Mutating a minibinder against a cytochrome P450

The target is a cytochrome P450 from Pseudomonadota, possibly a single domain of it.

Target sequence: MNELEEVKTCEAQLRLAMLSSDVEGLSALIDEGLVFTGPDGSVLGKAQDLSAHQSGLLKLERLDVLSCDLHRVENMVFTTTKAKLVGRFGDMRIDGIHAYTRLWSRASGQWQVVAGQVGRIA

Starting binder sequence: MREELKKIFEQAKSPEELIELAKEQFRKRGPEGFVEIAEVLLEVAKEKFDDPESKSMIAEFLLSYSHV

Predicted complex (target, then binder):
Amino acid sequence: MNELEEVKTCEAQLRLAMLSSDVEGLSALIDEGLVFTGPDGSVLGKAQDLSAHQSGLLKLERLDVLSCDLHRVENMVFTTTKAKLVGRFGDMRIDGIHAYTRLWSRASGQWQVVAGQVGRIA
Amino acid sequence: MREELKKIFEQAKSPEELIELAKEQFRKRGPEGFVEIAEVLLEVAKEKFDDPESKSMIAEFLLSYSHV
């Protein structure tokens, strides 16, 4: 299986884990040293992502992938994904389109997100 | 910490100001404080800025701080 197809599968697994708040699945797909940049330049790590799901504050009802492009970068894969997100943070509605960039590495022995950025585009 | 956060956030006069105060608290307290800050933020926003646009702004802010 080529690396792009493997990472495409991992992107799909990440989506399903986010939709079901599968903390174990998310933890398997996210590197302990994750550096993820929000749209205001803030930097977050694995702990915030897992805690939002584990606490029940973040509940996604839909995560519809509109596009996913993959690019090989050395021994890593860089993805750009646009997705429609519908759900709640607490009692407050989420309904928007977000663009992700993610860098995937298999240095740990399995594909994991090591870096990325997200922004709302609509 | 919850009472302190609530006093700080209650000073906000707009959802934008509330978000800036929350950003300061996220930087100050690190990832261990995320859930409590988010819970108090949501509580105060619901009490003070109950219009749909403000609620959407707060939810999108929290989402951008919490997901990969």
């Amino acid at each position: 299986m080529n690396e792009l197809e493997e990472v495409k599968t991992c992107e799909a697994q990440l989506r399903l884990a986010m939709l079901s708040s599968d903390v174990e699945g998310l933890s398997a797909l996210i590197d302990e040293g994750l550096v993820f940049t929000g749209p205001d330049g803030s930097v977050l790590g694995k702990a915030q992502d897992l805690s939002a799901h584990q606490s029940g504050l973040l509940k996604l009802e839909r995560l519809d992938v509109l596009s996913c492009d993959l690019h090989r970068v050395e021994n890593m894969v860089f993805t750009t994904t646009k997705a429609k997100l519908v759900g709640r943070f607490g009692d407050m509605r989420i309904d928007g389109i977000h663009a992700y960039t993610r860098l995937w590495s298999r240095a740990s022995g399995q594909w994991q997100v090591v870096a990325g950025q997200v922004g709302r585009i609509a | 910490m919850r009472e302190e956060l609530k006093k700080i956030f209650e000073q906000a006069k707009s959802p934008e100001e509330l978000i800036e105060l929350a950003k300061e608290q996220f930087r100050k307290r690190g990832p261990e404080g995320f859930v409590e800050i988010a819970e108090v933020l949501l509580e105060v926003a619901k009490e003070k800025f109950d219009d749909p646009e403000s609620k959407s702004m707060i939810a999108e802010f929290l989402l951008s701080y919490s997901h990969v």

All structures and effects on binding described here come from computation, not experiment.

Trial 1. F34I/E39Q/K55I/E60Q alters the starting binder. Phe34 rests on target Gln48, Ala52 and Phe89, Glu39 on target Leu57, and Lys55 on target Met92, while Glu60 bonds to target His98 and Arg120. The prediction is that binding is sharply down. Ile34 no longer reaches Ala52 or Phe89, and Gln60 keeps a hydrogen bond to Arg120 but cannot form the salt bridge. Either loss could contribute, and the starting binder remains the working design.

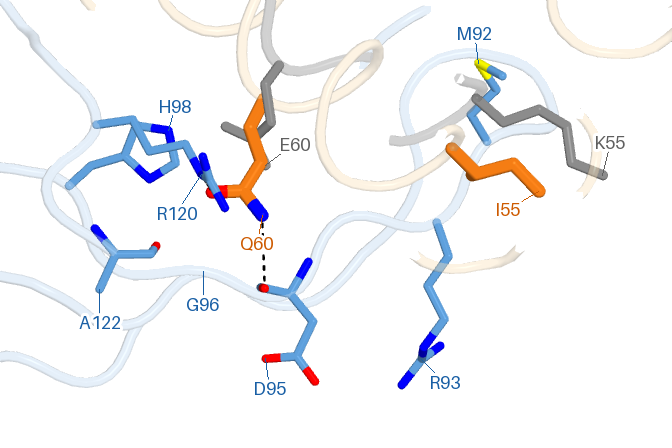
E60Q and K55I near target Met92, His98 and Arg120, with old side chains gray, new ones orange and target residues blue. Dashes in these pictures mark polar contacts in a single prediction; the text counts only contacts that most of the models share.

Trial 2. E60M/L63F/H67G/V68S changes the last helix and the tail. Glu60 pairs with target Arg120, Leu63 sits among target Leu58, Leu85, Ile94 and His98, His67 hydrogen-bonds to target Tyr100, and Val68 lies against target Ile30 and Phe36. The variant's modelled grip loosens greatly. Phe63 keeps the same neighbors, but Met60 is uncharged, Gly67 makes scant contact, and Ser68 leaves Ile30 and Phe36. Lost charge pairing and tail packing probably both count.

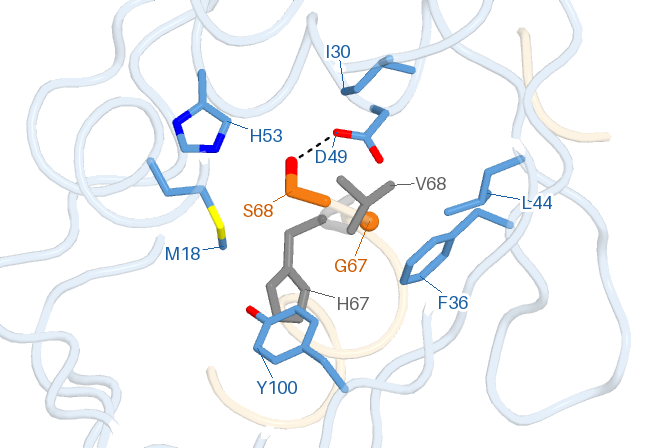
V68S and H67G near target Ile30, Phe36, Asp49 and Tyr100.

Trial 3. E39R/Y65A replaces Glu39, which lies on target Leu57, and Tyr65, which touches target Ser42. Calculations indicate that the pair favors complex formation, and it enters the working design. Arg39 still lies on Leu57, Ala65 only grazes the target, and binder Ser66 and Val68 gain contacts with target Gln48 and Leu34. A positive charge may suit this mildly acidic target, but the contacts do not show which mutation helps.

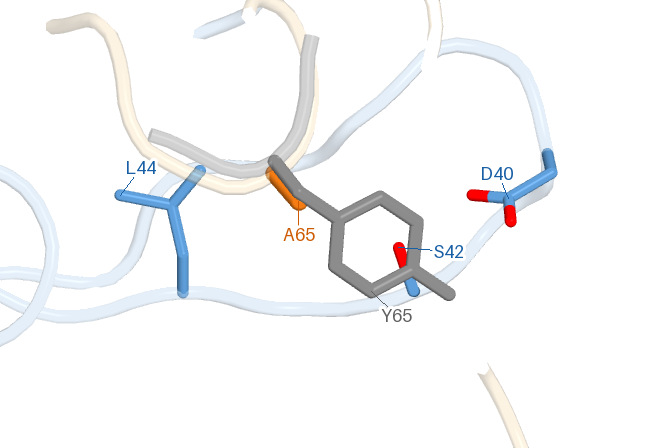
Y65A near target Asp40, Ser42 and Leu44.

Trial 4. S64I/S66N enlarges two serines, Ser64 beside target Pro39 and Ser66 against target Gln48 and Phe89. The likely effect is a severe impairment, so both serines stay. Ile64 adds contact with target Val118, but Asn66 only brushes its neighbors and binder Val68 loses target Leu34. The larger side chains may unsettle the end of the helix and the tail beyond it.

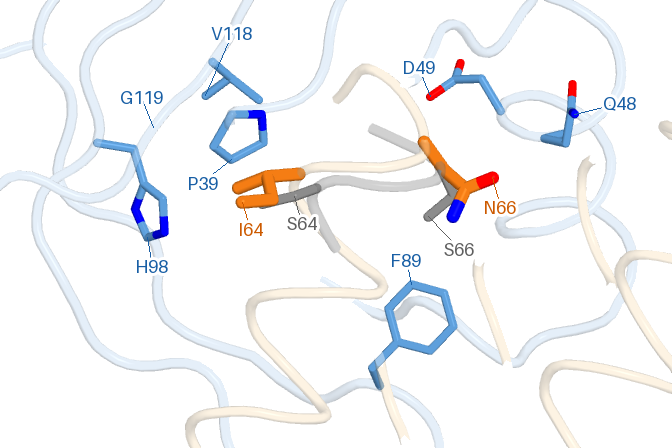
S66N and S64I near target Pro39, Gln48, Phe89 and Val118.

Trial 5. K23S/F61N removes Lys23, which forms a salt bridge with target Asp40, and Phe61, which lies at the fringe of the same residue. Here the call is that predicted binding falls steeply. Ser23 has no lasting contact, and Asn61 remains marginal. The missing salt bridge may matter, though a later gain comes without it. Replacing a large hydrophobic residue could also disturb the binder's own packing.

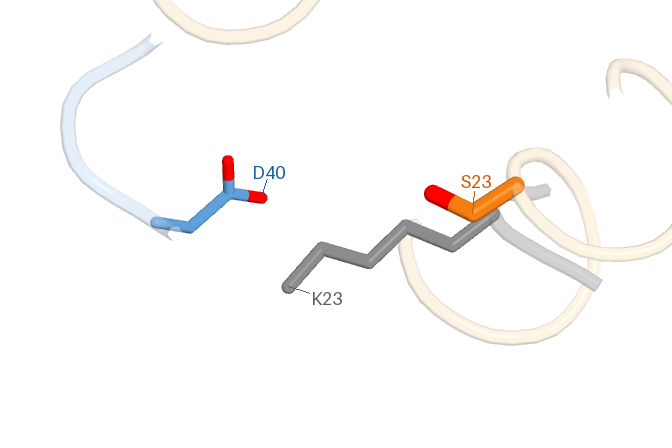
K23S beside target Asp40.

Trial 6. K23R/F34N/L62M/L63G changes Lys23, the partner of target Asp40, and three hydrophobic residues: Phe34 and Leu62 on target Phe89, and Leu63 by target Leu58 and Ile94. The expected grip slackens drastically. The variant cannot be placed reliably on the target, so its contacts are unknown. Asparagine in place of an aromatic ring and flexible glycine within a helix are plausible liabilities. The working design stands.

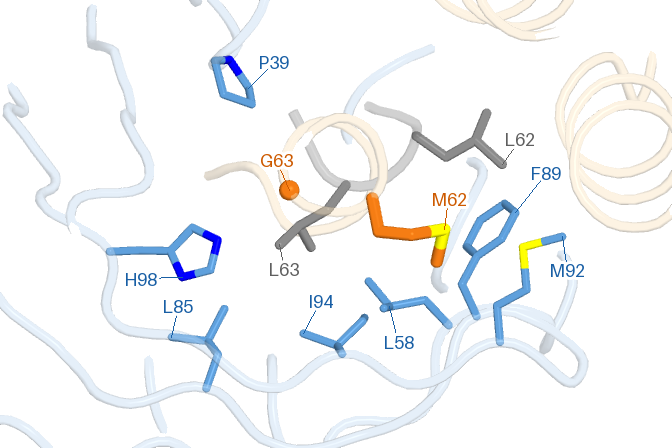
L63G and L62M near target Leu58, Phe89, Met92 and Ile94.

Trial 7. P31G/K55N/S64Q/A65Y replaces Pro31 on target Gln48, Lys55 on target Met92, Ser64 on target Pro39, and the lightly engaged Ala65. By calculation, the set promotes complex formation, and all four mutations are carried forward. Gly31 largely leaves Gln48, while Asn55 and Gln64 keep their partners. The restored Tyr65 now covers target Pro39 and Asp40, hydrogen-bonding to Asp40 and, through its backbone, to Gln48. Binder Arg27 also engages Asp40, although Lys23 loses its salt bridge there. A better seating of the tyrosine may explain the gain, but no mutation is isolated.

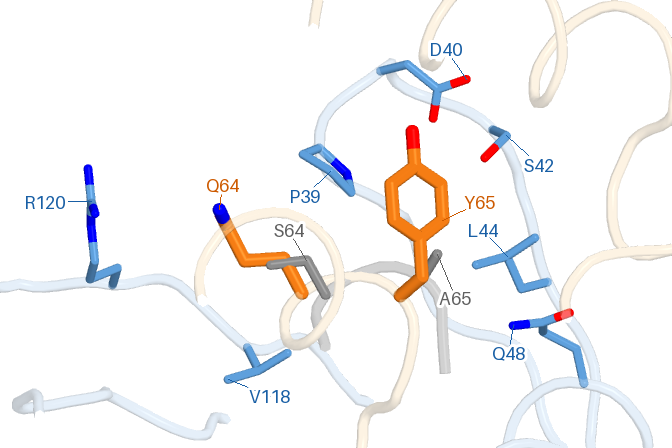
S64Q and A65Y near target Pro39, Asp40, Leu44 and Gln48.

Trial 8. V35I/H67S changes Val35, on target Ser51 and Ser55, and His67, which in the working design now rests on target Phe36 and bonds to target Asp49 and Arg102. On the target, this is a probable wash, and it is not kept. Ile35 adds target Ala52. Ser67 gives up some packing but retains Phe36, the backbone bonds and a side-chain bond to Asp49, suggesting that these matter more than the histidine ring.

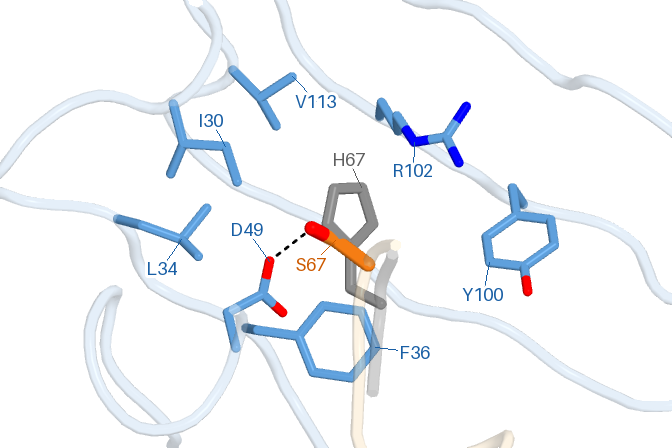
H67S near target Phe36, Asp49 and Arg102.

Trial 9. S56N/S66T replaces Ser56, which skims target Arg93, and Ser66, which hydrogen-bonds to the backbone of target Asp49. Predicted binding is essentially flat, leaving the working design unchanged. Asn56 bonds to the Arg93 backbone and to target Arg120, while Thr66 loses the Asp49 bond. These changes may cancel, or each may be worth little, since exposed polar groups bond readily to water too.

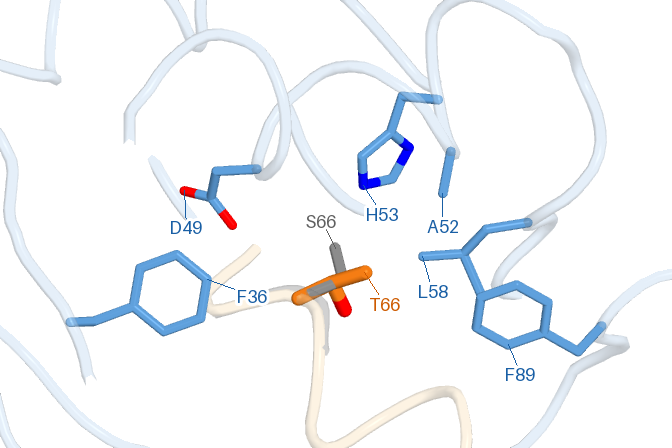
S66T near target Phe36, Asp49, Ala52 and Phe89.

Trial 10. R39G/L62F changes Arg39, which lies on target Leu57 and bonds to the backbone of target Ser55, and Leu62, on target Phe89. The variant's computed hold weakens greatly. Gly39 loses both contacts, Phe62 finds no new partner, and binder Arg27 lets go of target Asp40. Glycine may cost helix stability as well as contact, while the bulkier ring may shift the binder.

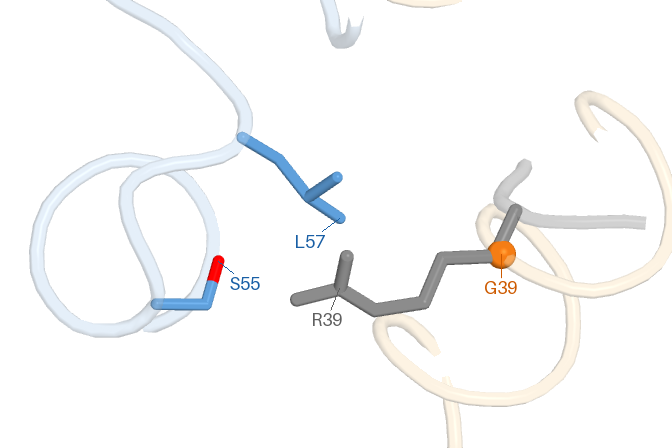
R39G near target Ser55 and Leu57.

Trial 11. N55I/Y65F makes two positions less polar: Asn55, against target Met92, and Tyr65, bonded to target Asp40 and Gln48. Calculations indicate that this strongly disfavors the complex. Phe65 still covers target Pro39 and Asp40, but both hydrogen bonds vanish, as does the backbone bond from binder Arg27. The hydroxyl probably helps a ring sit beside the charged Asp40. However, Ile55 also appears in the large decline of trial 1 and may share responsibility.

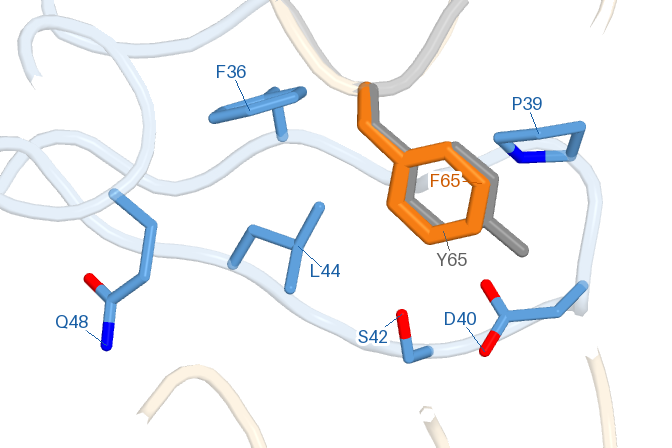
Y65F near target Pro39, Asp40, Leu44 and Gln48.

Trial 12. S56N/H67S combines two earlier mutations, at Ser56 near target Arg93 and at His67 by target Phe36, Asp49 and Arg102. The probable result is little change, and neither is adopted. Asn56 again bonds to target Arg93 and Arg120, and Ser67 again holds Phe36 and Asp49. Taken with trials 8 and 9, this suggests that both mutations are tolerated without adding much.

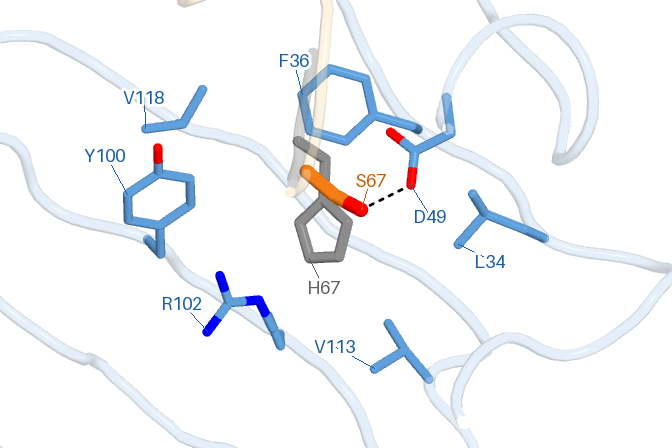
H67S among target Leu34, Phe36, Asp49 and Arg102.

Trial 13. L63A/H67Q shortens Leu63, which sits among target Leu58, Leu85, Ile94 and His98, and replaces His67 at target Asp49 and Arg102. The call is that predicted binding is up, and the pair joins the working design. Ala63 makes only glancing contact, while Gln67 preserves the bonds to both charged residues. Binder Gln64 now reaches target Gly119 and the Arg120 backbone, and Ser56 bonds to the target Arg93 backbone. Alanine may let the helix settle closer without glycine's flexibility, though its effect cannot be separated from that of Gln67.

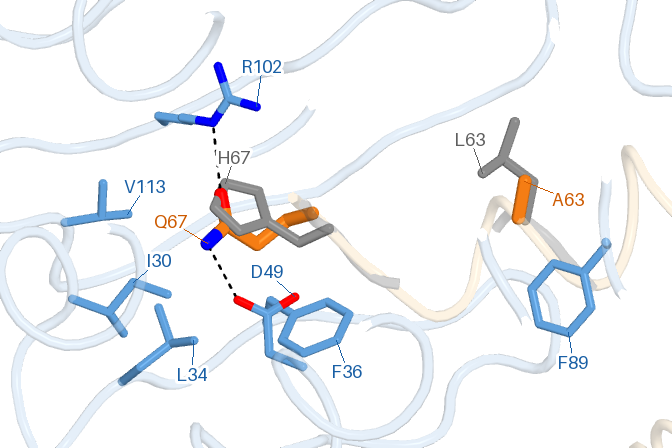
H67Q and L63A near target Phe36, Asp49, Phe89 and Arg102.

Trial 14. A59Q/Q64R lengthens Ala59, which faces target Met92, and Gln64, which touches target Pro39 and Gly119 and bonds to the Arg120 backbone. The modelled grip loosens severely. No trustworthy bound arrangement emerges, so any explanation is tentative. Gln59 may crowd a close approach, and Arg64 would bring a positive charge near target Arg120.

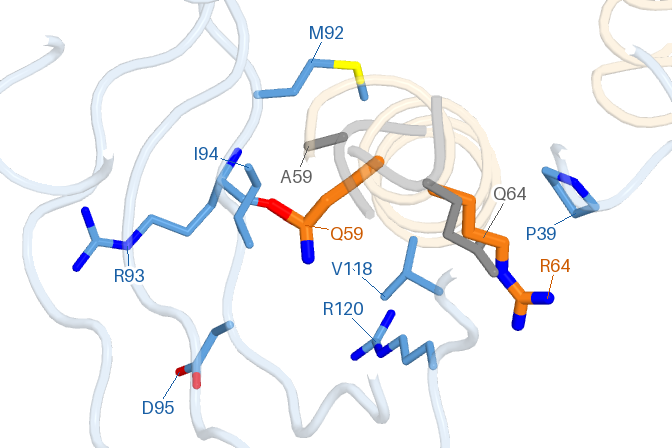
Q64R and A59Q near target Pro39, Met92, Ile94 and Arg120.

Trial 15. Q64W/S66R puts large side chains in place of Gln64, bonded to the backbone of target Arg120, and Ser66, now only loosely near target Asp49. The calculations weigh heavily against complex formation for this pair. Trp64 loses the Arg120 bond. Arg66 gains a salt bridge with Asp49, but binder Gln67 loses its side-chain bond and packing there. The new bridge may simply displace an existing interaction.

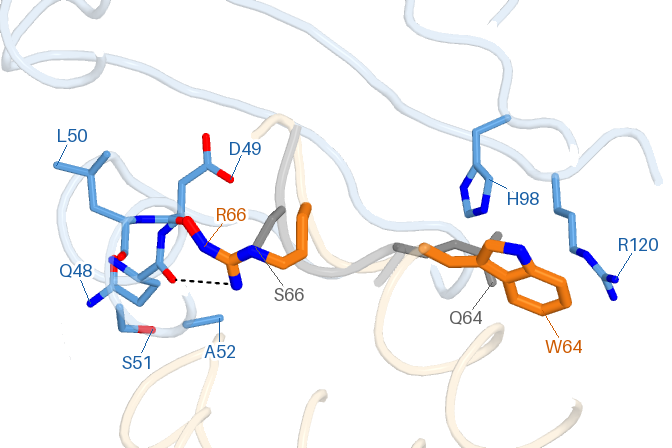
S66R and Q64W near target Gln48, Asp49, Ala52 and Arg120.

Trial 16. R27Y/A59I replaces Arg27, which leans on target Asp40 and bonds to it through the backbone, and Ala59, against target Met92. A major impairment is probable. Tyr27 nearly loses Asp40. Ile59 adds target Phe89 and Ile94, but binder Phe34 and Glu60 lose those same partners, and Ser56 loses its bond to target Arg93. As in trial 14, extra bulk at position 59 may wedge the surfaces apart.

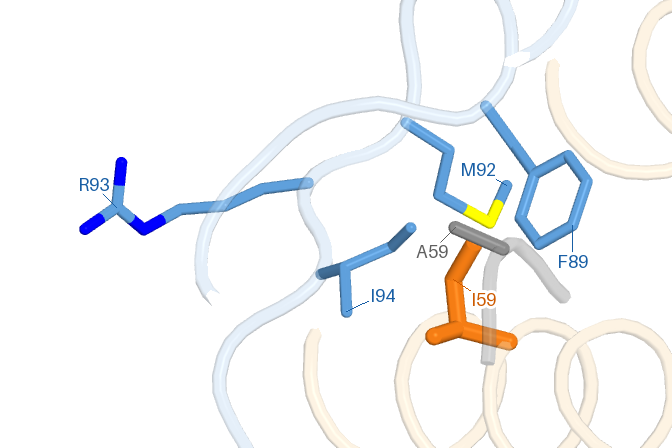
A59I near target Phe89, Met92, Arg93 and Ile94.

Trial 17. R39E/A63L/Q64S/Q67H restores four starting residues. It removes Arg39 on target Leu57, the lightly engaged Ala63, Gln64 at target Gly119 and Arg120, and Gln67 at target Asp49 and Arg102. Predicted binding is down, though less steeply than in the other declines. Leu63 and His67 regain broad packing, but Ser64 touches only target Pro39, and the bonds from binder Arg27 and Ser56 disappear. The hydrogen bonds may be worth more here than the recovered packing.

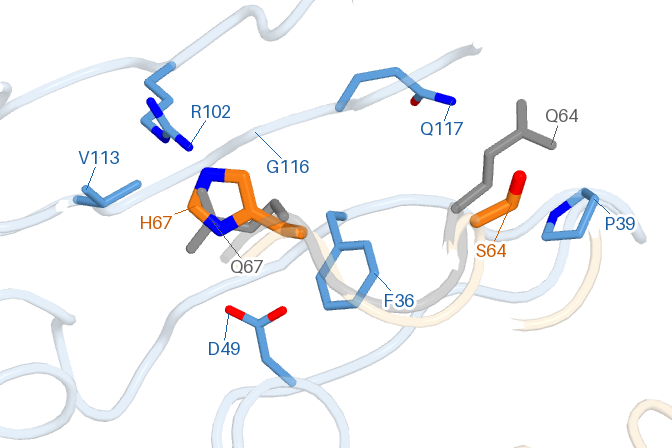
Q67H and Q64S near target Phe36, Pro39, Asp49 and Arg102.

The best design overall is that of trial 13, carrying P31G/E39R/K55N/L63A/S64Q/H67Q. It is predicted to bind far better than the starting binder, and its interface is modelled with confidence.

Final binder sequence: MREELKKIFEQAKSPEELIELAKEQFRKRGGEGFVEIARVLLEVAKEKFDDPESNSMIAEFLAQYSQV

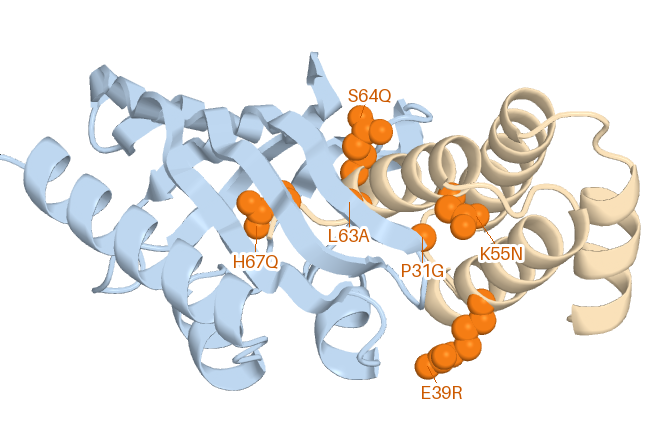
The final complex, with the target pale blue, the binder pale orange and side chains that differ from the start as orange spheres.

The predictions favor hydrophobic cover for target Phe89 and Met92, supplied by binder Phe34, Leu42, Ile58 and Leu62, with small alanines at positions 59 and 63. Around this patch, they favor binder Arg39 on target Leu57, Lys46 paired with target Asp91, and an acidic Glu60 paired with target Arg120.

Toward the binder's end, the preference is for hydrogen-bonding side chains: Gln64 for the target Arg120 backbone, Tyr65 for target Asp40, and Gln67 for target Asp49 and Arg102. Histidine and serine also appear workable at position 67. Binder Lys23 and Arg27 flank Asp40, and Val68 rests among target Leu14, Met18, Leu26 and Ile30.

The predictions argue against glycine at binder positions 39, 63 and 67, isoleucine at 55, an uncharged residue at 60, extra bulk at 59 or 66, and hydrophobic or positive residues at 64. Every mutation came with others, so these preferences are inferences, but together they favor close fit and well-placed hydrogen bonds over larger side chains.